# Reading a nanobody interface on a bacterial methyltransferase

A glutamate on a β-strand gave this site its character, because it offered a binder both a charged side chain and a stretch of backbone available for hydrogen bonding. Aromatic residues lay beside it, and helices flanked the strands. The site belonged to the target, a bacterial class I SAM-dependent methyltransferase, and the binder was a nanobody (VHH). Every structure and every shift in binding described here came from computation, not from experiment.

Target sequence: MQFSEILIASYENHARERESSASNEFKEQEKHEFQKYLRSERRNTILELGCGPGHDARSFQEQGFQILAIDAAPTMVQLAKQKGVNARILDCYDLDQMVETFDAVYSMNCLLHIPQNDILHILDLISARLNEGGLLYLGLWGGEDFEGIWEKDRYEPKRFFSFRKTETLLSVVHQSFEVEYFRRIEAQKSMFFNSLISRKR

Starting nanobody: QVQLVESGGGLVQPGGSLRLSCAASGFTFSDYIMTWVRQAPGKGPEWIAVIFDDGDTLRTDSTKGRFTISRDNAKNTLYLQMTSLKPEDTALYYCAKMRRSADDRDYRGPGTQVTVSS

Modelled complex:
Amino acid sequence: MQFSEILIASYENHARERESSASNEFKEQEKHEFQKYLRSERRNTILELGCGPGHDARSFQEQGFQILAIDAAPTMVQLAKQKGVNARILDCYDLDQMVETFDAVYSMNCLLHIPQNDILHILDLISARLNEGGLLYLGLWGGEDFEGIWEKDRYEPKRFFSFRKTETLLSVVHQSFEVEYFRRIEAQKSMFFNSLISRKR
Amino acid sequence: QVQLVESGGGLVQPGGSLRLSCAASGFTFSDYIMTWVRQAPGKGPEWIAVIFDDGDTLRTDSTKGRFTISRDNAKNTLYLQMTSLKPEDTALYYCAKMRRSADDRDYRGPGTQVTVSS
């Protein structure tokens, strides 16, 4: 299985716009917390899932981490490479093609594109890429449970989303991981950003 | 030092009720997100409920609203009210303190056994 060609095309069409977008202050704060978390345990190697144009990957590199960044969209990977990021075209469904393991996996707004039927499989693939005691960061928009093509999406073609209630997210993550850090950041009415740091079982 | 000590478990018949308590010390209890987790024999841990430092709560769908998390910050005590207990609720139940930041540590208690059997 893999991300749909429609989803990849949507991100390809909007890659330049995404590269020029300003980052949210709270997402920068959560990234900073994760970097501190990693330093406190002397963890150095990071896999980023869905790196987009590479802003977060570059930030990790500038802080001295060894990062491999992946994205399924070729233009996103090209933009990341232009920033000096070690980036590669790879679908997160294909993580089992890697034999390397990492101290941590970082994923910001990527797994909300994974259907509920697949999320446990993807989390298992992520767990398999982690060294013993390895850490997973997940930052995801959510609120009410919803799965499908998001009709209000301004991207074309419109993207598939699986938005999850916090309870749903915690339940699936807890199958393979133990959550150690959790914040729920209210952004607007009935919409939260869930920020989790969890440990491989 | 941080301590979490659970109590209130035991043997109960199906359909029965129990209230679990978790006595906390060694940290500012009211500042922390607290959780209840259970582990049945031969299974991995399963989160049950979360209570935030602001008092908001979440609970897993698997208990179908039968379990309620609460806290008494004046007594540094976390509670789990369990009703309509079923044999599949048999597990070791423990409370856990989540980290507030990278400079903190998580902690779990040793747990209290709940056995639901006729």

Residues are numbered sequentially along each chain, with no antibody numbering scheme. The glutamate was the target's E180, and in the starting model it was met by R99 in the nanobody's CDR3. The same loop reached the target helix carrying E33, K36 and Y37. CDR2 covered the target's F182, R184, T166 and E167, while the nanobody's framework residue W47 lay along the target's E167, L170, S171 and H174.

Each candidate was made from the incumbent, meaning the best design so far, and was compared with it.

## 1. F52Q

The change F52Q, in CDR2, gave a candidate predicted to bind worse than the incumbent. The nanobody's F52 had rested against the target's F182 and R184, an aromatic ring and a flat guanidinium group that both make good partners for a phenyl ring. Glutamine is polar and flexible, and probably covered that surface less well. Its own contacts were unknown, since the candidate could not be placed reliably on the target. F52 was retained.

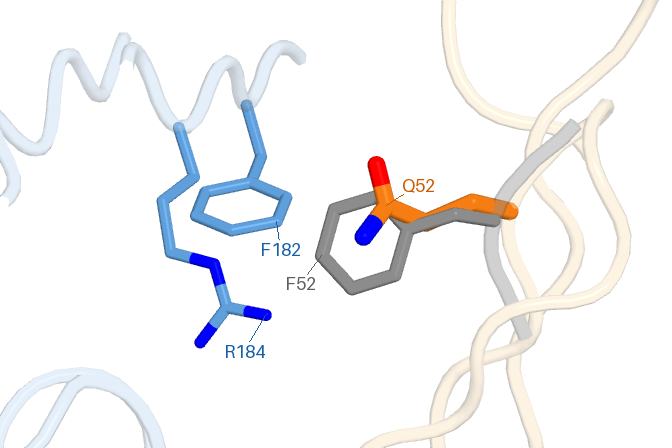
F52Q beside the target's F182 and R184, with the old side chain in gray, the new one in orange and target residues in blue. These views use one predicted model apiece and draw its polar contacts as dashes; the text follows the consensus of the predictions, so the two can differ.

## 2. S101P

With S101P in CDR3, the nanobody was predicted to bind worse. Its serine had only grazed the target's E33 and Y181, so there was little direct contact to lose, and no dependable pose emerged for the proline. Proline restricts the backbone and removes an amide hydrogen, which may have disturbed the loop between the nanobody's R99 and A102, both engaged with the target. The change was dropped.

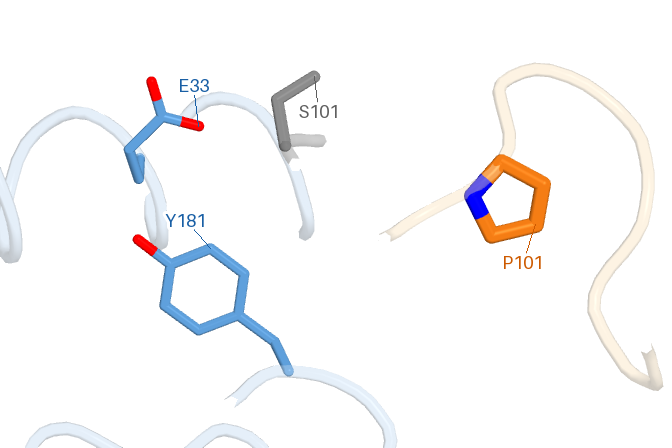
S101P laid onto the incumbent's pose, near the target's E33 and Y181.

## 3. R59K

The candidate carrying R59K in CDR2 was predicted to bind worse, and the incumbent stood. The nanobody's R59 had made only marginal contact with the target's E167, and lysine preserved the positive charge. With no trustworthy model of the new complex, the contacts did not explain the result. A chemically conservative change can evidently still carry a predicted cost.

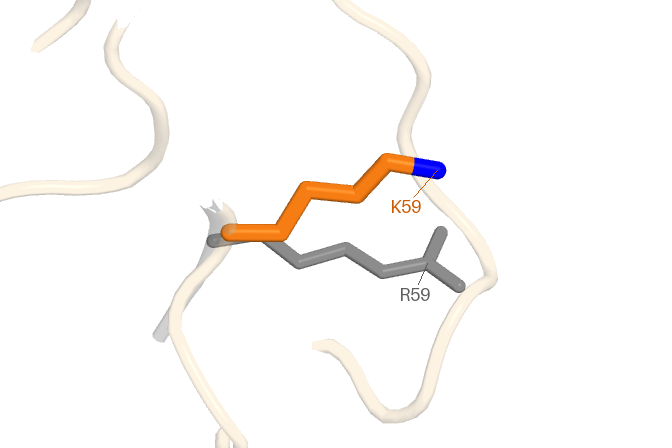
R59K, with no target residue close enough to be drawn.

## 4. R99P and A102R

Two CDR3 changes, R99P and A102R, together gave a nanobody predicted to bind worse. R99 had formed a salt bridge and a backbone-to-backbone hydrogen bond with the target's E180. It had also packed against and hydrogen-bonded to the target's Y37, despite lying near the like charge of the target's R199. The nanobody's A102 had nestled against the target's K36 and Y37, with its backbone hydrogen-bonded to E33.

The candidate's placement was uncertain. Proline can supply neither a charge nor a backbone amide hydrogen, and an arginine at 102 might have crowded or repelled K36. Either change could have been responsible, and neither was kept.

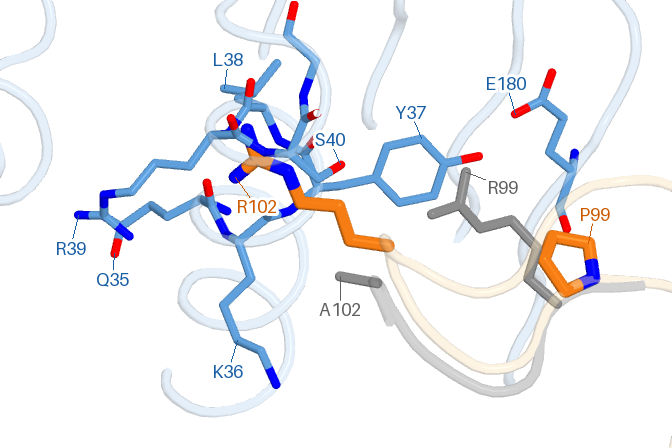
R99P and A102R laid onto the incumbent's pose, with the target's Q35 through E41 and E180.

## 5. R100V

Predicted binding was worse after R100V in CDR3. The nanobody's arginine had merely brushed the target's Y181, and the valine candidate had no reliable pose, so the contacts left the loss unexplained. A β-branched residue may have altered the loop's preferred shape, but that remained conjecture. R100 stayed.

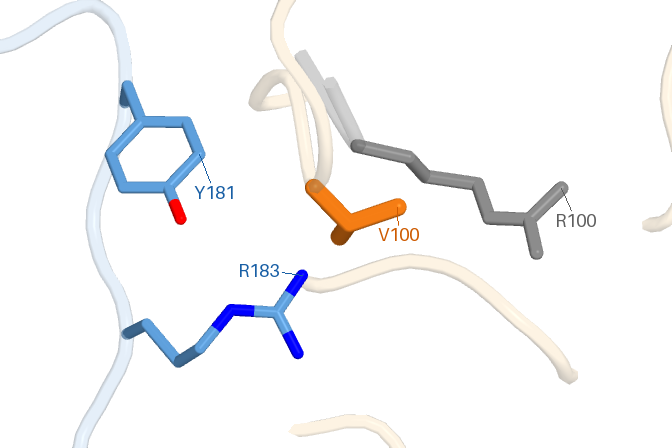
R100V near the target's Y181 and R183.

## 6. R99L

Made on its own, R99L in CDR3 yielded a candidate predicted to bind worse. Leucine retains some of arginine's hydrocarbon character, but its side chain can make neither the salt bridge to the target's E180 nor the hydrogen bond to Y37. Although the new complex could not be modelled with confidence, the result suggested that the charged tip of the nanobody's R99 mattered. The incumbent was unchanged.

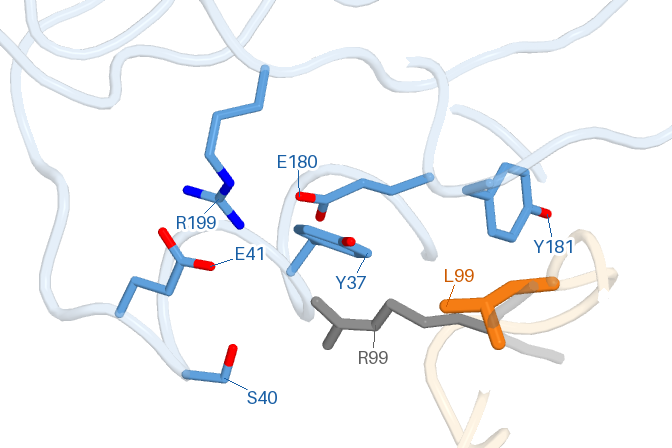
R99L among the target's Y37, S40, E41, E180, Y181 and R199.

## 7. D103Y

The CDR3 candidate D103Y was predicted to bind worse and was set aside. The nanobody's aspartate had formed a salt bridge with K36 on a target helix. Tyrosine removed the charge and added a large ring, whose position could not be established. The cost might have come from either the missing charge or the extra bulk, and this comparison could not separate them.

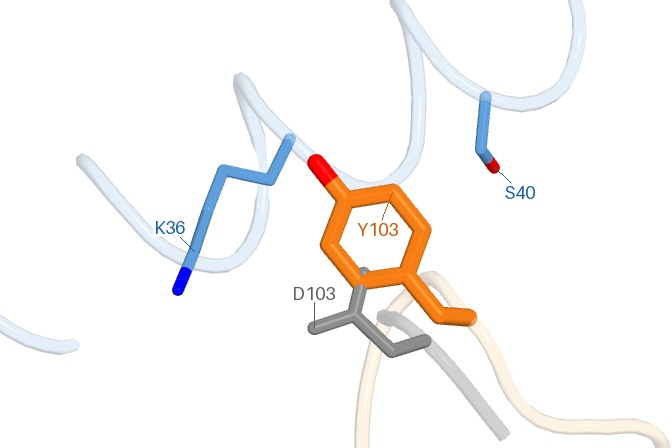
D103Y beside the target's K36 and S40.

## 8. F52Y

F52Y in CDR2 left the nanobody predicted to bind worse. Tyrosine kept the ring that had lain against the target's F182 and R184 and added only a hydroxyl, yet no convincing pose resulted. Taken with F52Q, this suggested that the position suited a wholly nonpolar side chain, perhaps because a polar group was costly to bury there. The starting design remained the incumbent.

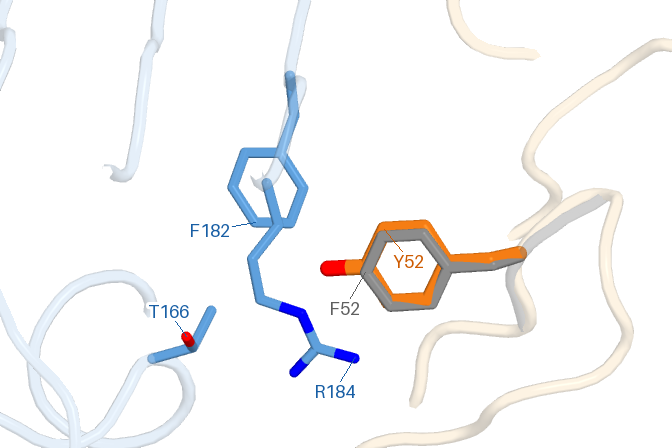
F52Y laid onto the incumbent's pose, with the target's T166, F182 and R184.

## 9. V50L and S101N

The pairing of V50L in CDR2 with S101N in CDR3 was predicted to bind better. The nanobody's V50 had scarcely reached the target's L170, whereas the longer leucine packed against the target's F182. N101, like the serine before it, only skimmed the target's E33 and Y181. Elsewhere, the nanobody's R99 gained a salt bridge with the target's E41.

Added nonpolar cover on F182 was a plausible source of the gain, but neither change was tested alone, so neither could take the credit. Both passed into the new incumbent.

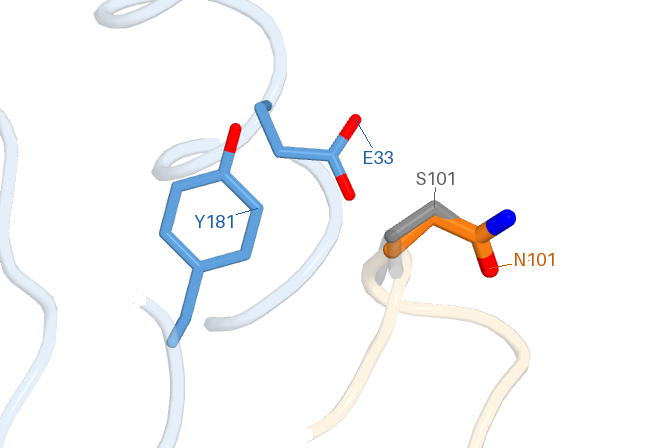
S101N near the target's E33 and Y181.

## 10. L58Y

With L58Y in CDR2, predicted binding became far worse. The nanobody's leucine had sat against T166 and E167 at the beginning of a target helix. Tyrosine is longer, more rigid and polar at its tip, and it may not have fitted that space. No pose was secure enough to confirm a clash. The incumbent kept L58.

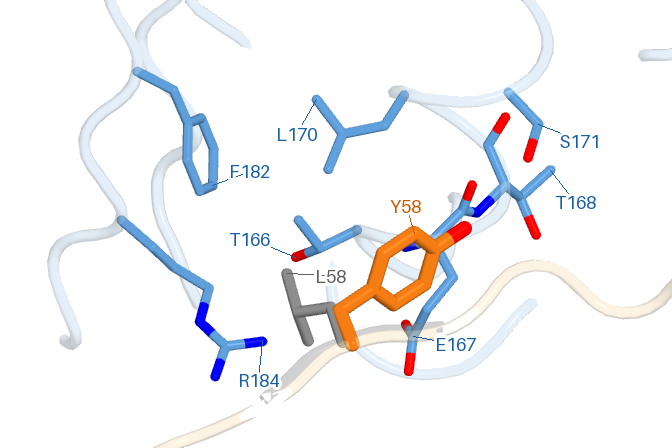
L58Y laid onto the incumbent's pose, with target residues including T166, E167, L170, F182 and R184.

## 11. M98L

The candidate with M98L in CDR3 was predicted to bind far better and became the incumbent. The nanobody's M98 had packed against V179, E180 and F182 along the target strand, while L98 packed against E180 alone.

A narrower set of contacts did not explain so large a gain. One possibility was that leucine, being less flexible than methionine, helped to settle the loop next to the nanobody's R99. Touching more of the target did not necessarily mean better predicted binding.

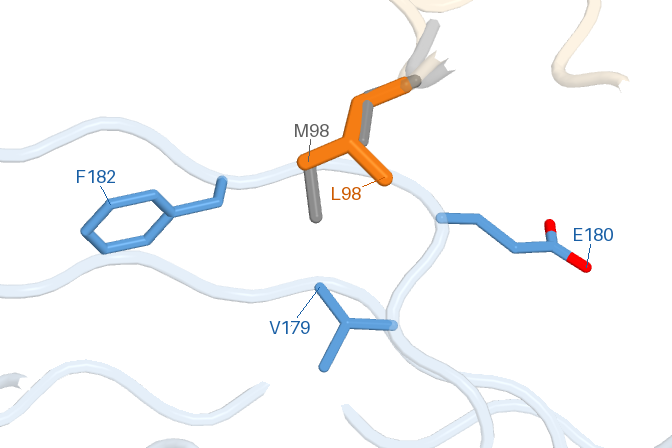
M98L beside the target's V179, E180 and F182.

## 12. R99G

R99G in CDR3 produced a candidate predicted to bind far worse. In the incumbent, R99 had formed salt bridges with the target's E41 and E180, paired its backbone with that of E180, and both packed against and hydrogen-bonded to Y37. The glycine candidate could not be positioned with any certainty. Removing the side chain probably sacrificed charge pairing and packing while also loosening the loop. Any relief from the nearby positive charge of the target's R199 was apparently too small to compensate, and the arginine was retained.

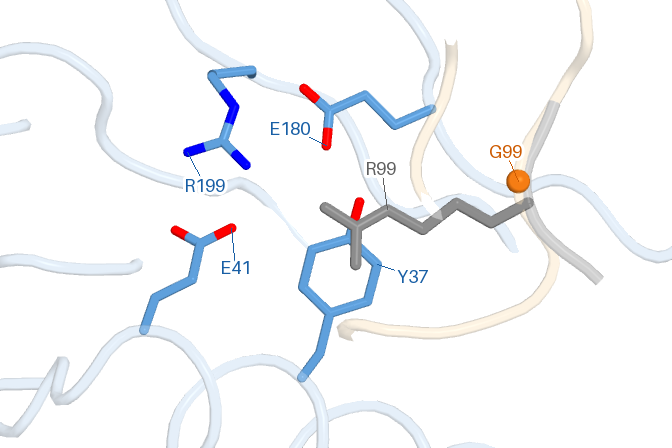
R99G laid onto the incumbent's pose, with the target's Y37, E41, E180 and R199.

## 13. D106H

After D106H in CDR3, the nanobody was predicted to bind better. Its aspartate had lain against the target's E180, bringing negative charges together. Histidine, which is mostly neutral at physiological pH, packed against both E178 and E180 of the target. The gain probably reflected less repulsion and broader contact with this acidic stretch.

The salt bridge between the nanobody's D103 and the target's K36 disappeared in this model, which suggested that it was dispensable. H106 was carried forward.

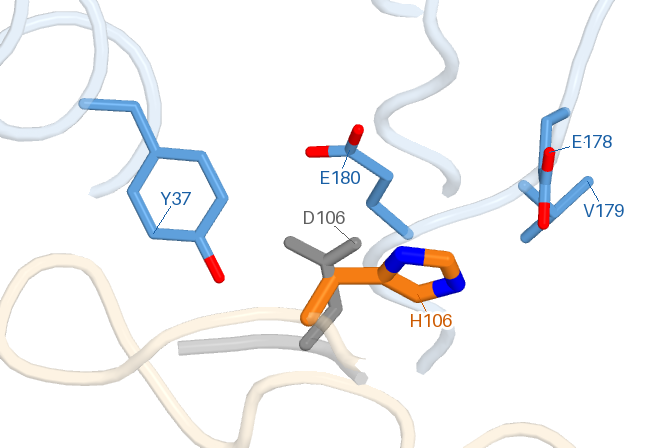
D106H with the target's Y37, E178, V179 and E180.

## 14. A102G

The A102G candidate, altered in CDR3, was predicted to bind worse. Glycine preserved the backbone hydrogen bond to the target's E33 but lost alanine's packing against K36 and Y37. The methyl group therefore seemed useful, whether by filling a small space against the helix or by restraining the loop. The nanobody's D103 regained its salt bridge with K36, but this did not rescue the candidate, and A102 stayed.

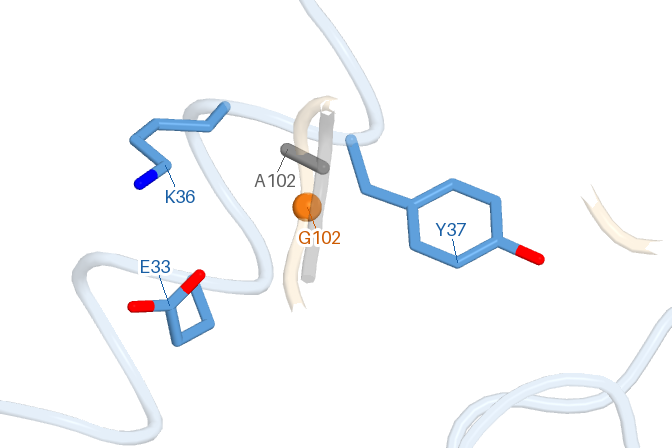
A102G beside the target's E33, K36 and Y37.

## 15. R99M and A102M

Combining R99M and A102M in CDR3 gave a candidate predicted to bind far worse. The nanobody's M99 kept the backbone hydrogen bond with the target's E180 and packed against Y37, E180 and Y181, but the salt bridge was gone. Its M102 spread over the target's E33, K36, Y37, Y181 and I197, but lacked alanine's backbone hydrogen bond to E33.

Wider nonpolar contact apparently failed to repay the lost polar interactions, although the cost could not be divided between the changes. The incumbent held.

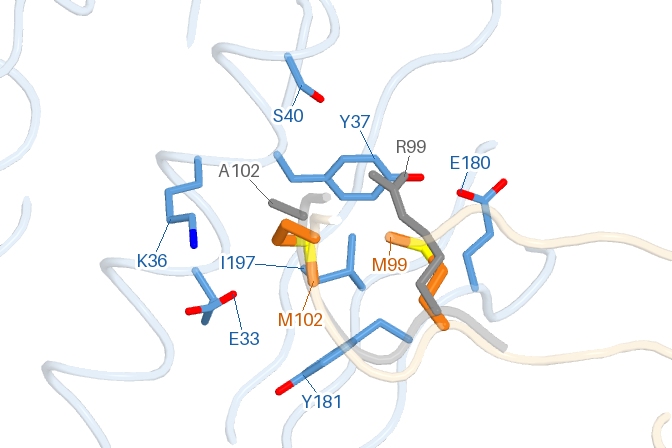
R99M and A102M among the target's E33, K36, Y37, S40, E180, Y181 and I197.

## The final design

The best design overall was candidate 13, which carried V50L, M98L, S101N and D106H. It was predicted to bind far better than the starting nanobody, and its interface was modelled with confidence.

Final nanobody: QVQLVESGGGLVQPGGSLRLSCAASGFTFSDYIMTWVRQAPGKGPEWIALIFDDGDTLRTDSTKGRFTISRDNAKNTLYLQMTSLKPEDTALYYCAKLRRNADDRHYRGPGTQVTVSS

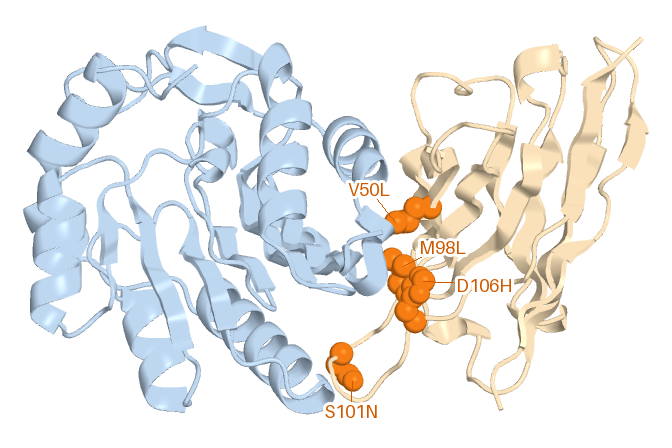
The whole final complex, with the target in pale blue, the nanobody in pale orange and the side chains that differ from the start as orange spheres.

## What this target wanted from a binder

Around the target's E180, the predictions favored arginine at nanobody position 99, where it combined a salt bridge, backbone pairing and packing against Y37. Every candidate that replaced it fared worse. They also favored leucine over methionine at 98, and histidine over aspartate at 106, facing the target's acidic E178 and E180. Against the target helix bearing E33, K36 and Y37, alanine at 102 was preferred to glycine. Larger residues there were tried only alongside changes to R99, and those candidates lost.

Around the target's F182, the favored surface was nonpolar, built from the nanobody's I33, L50 and F52, although L50 was only ever introduced together with N101. The nanobody's L58 covered the target's T166 and E167. The final model also placed the nanobody's W47 along that helix, T60 in a hydrogen bond with the target's S171, D61 in a salt bridge with K165 and P45 against R201. Those framework positions and I33 were never varied, so their preferences remained untested.

The predictions argued against polar groups at nanobody position 52, tyrosine at 58 or 103, and a negative charge at 106. They also gave reason for care at 59, 100 and 101, where lysine, valine and proline respectively worsened predicted binding even though the original residues had hardly met the target.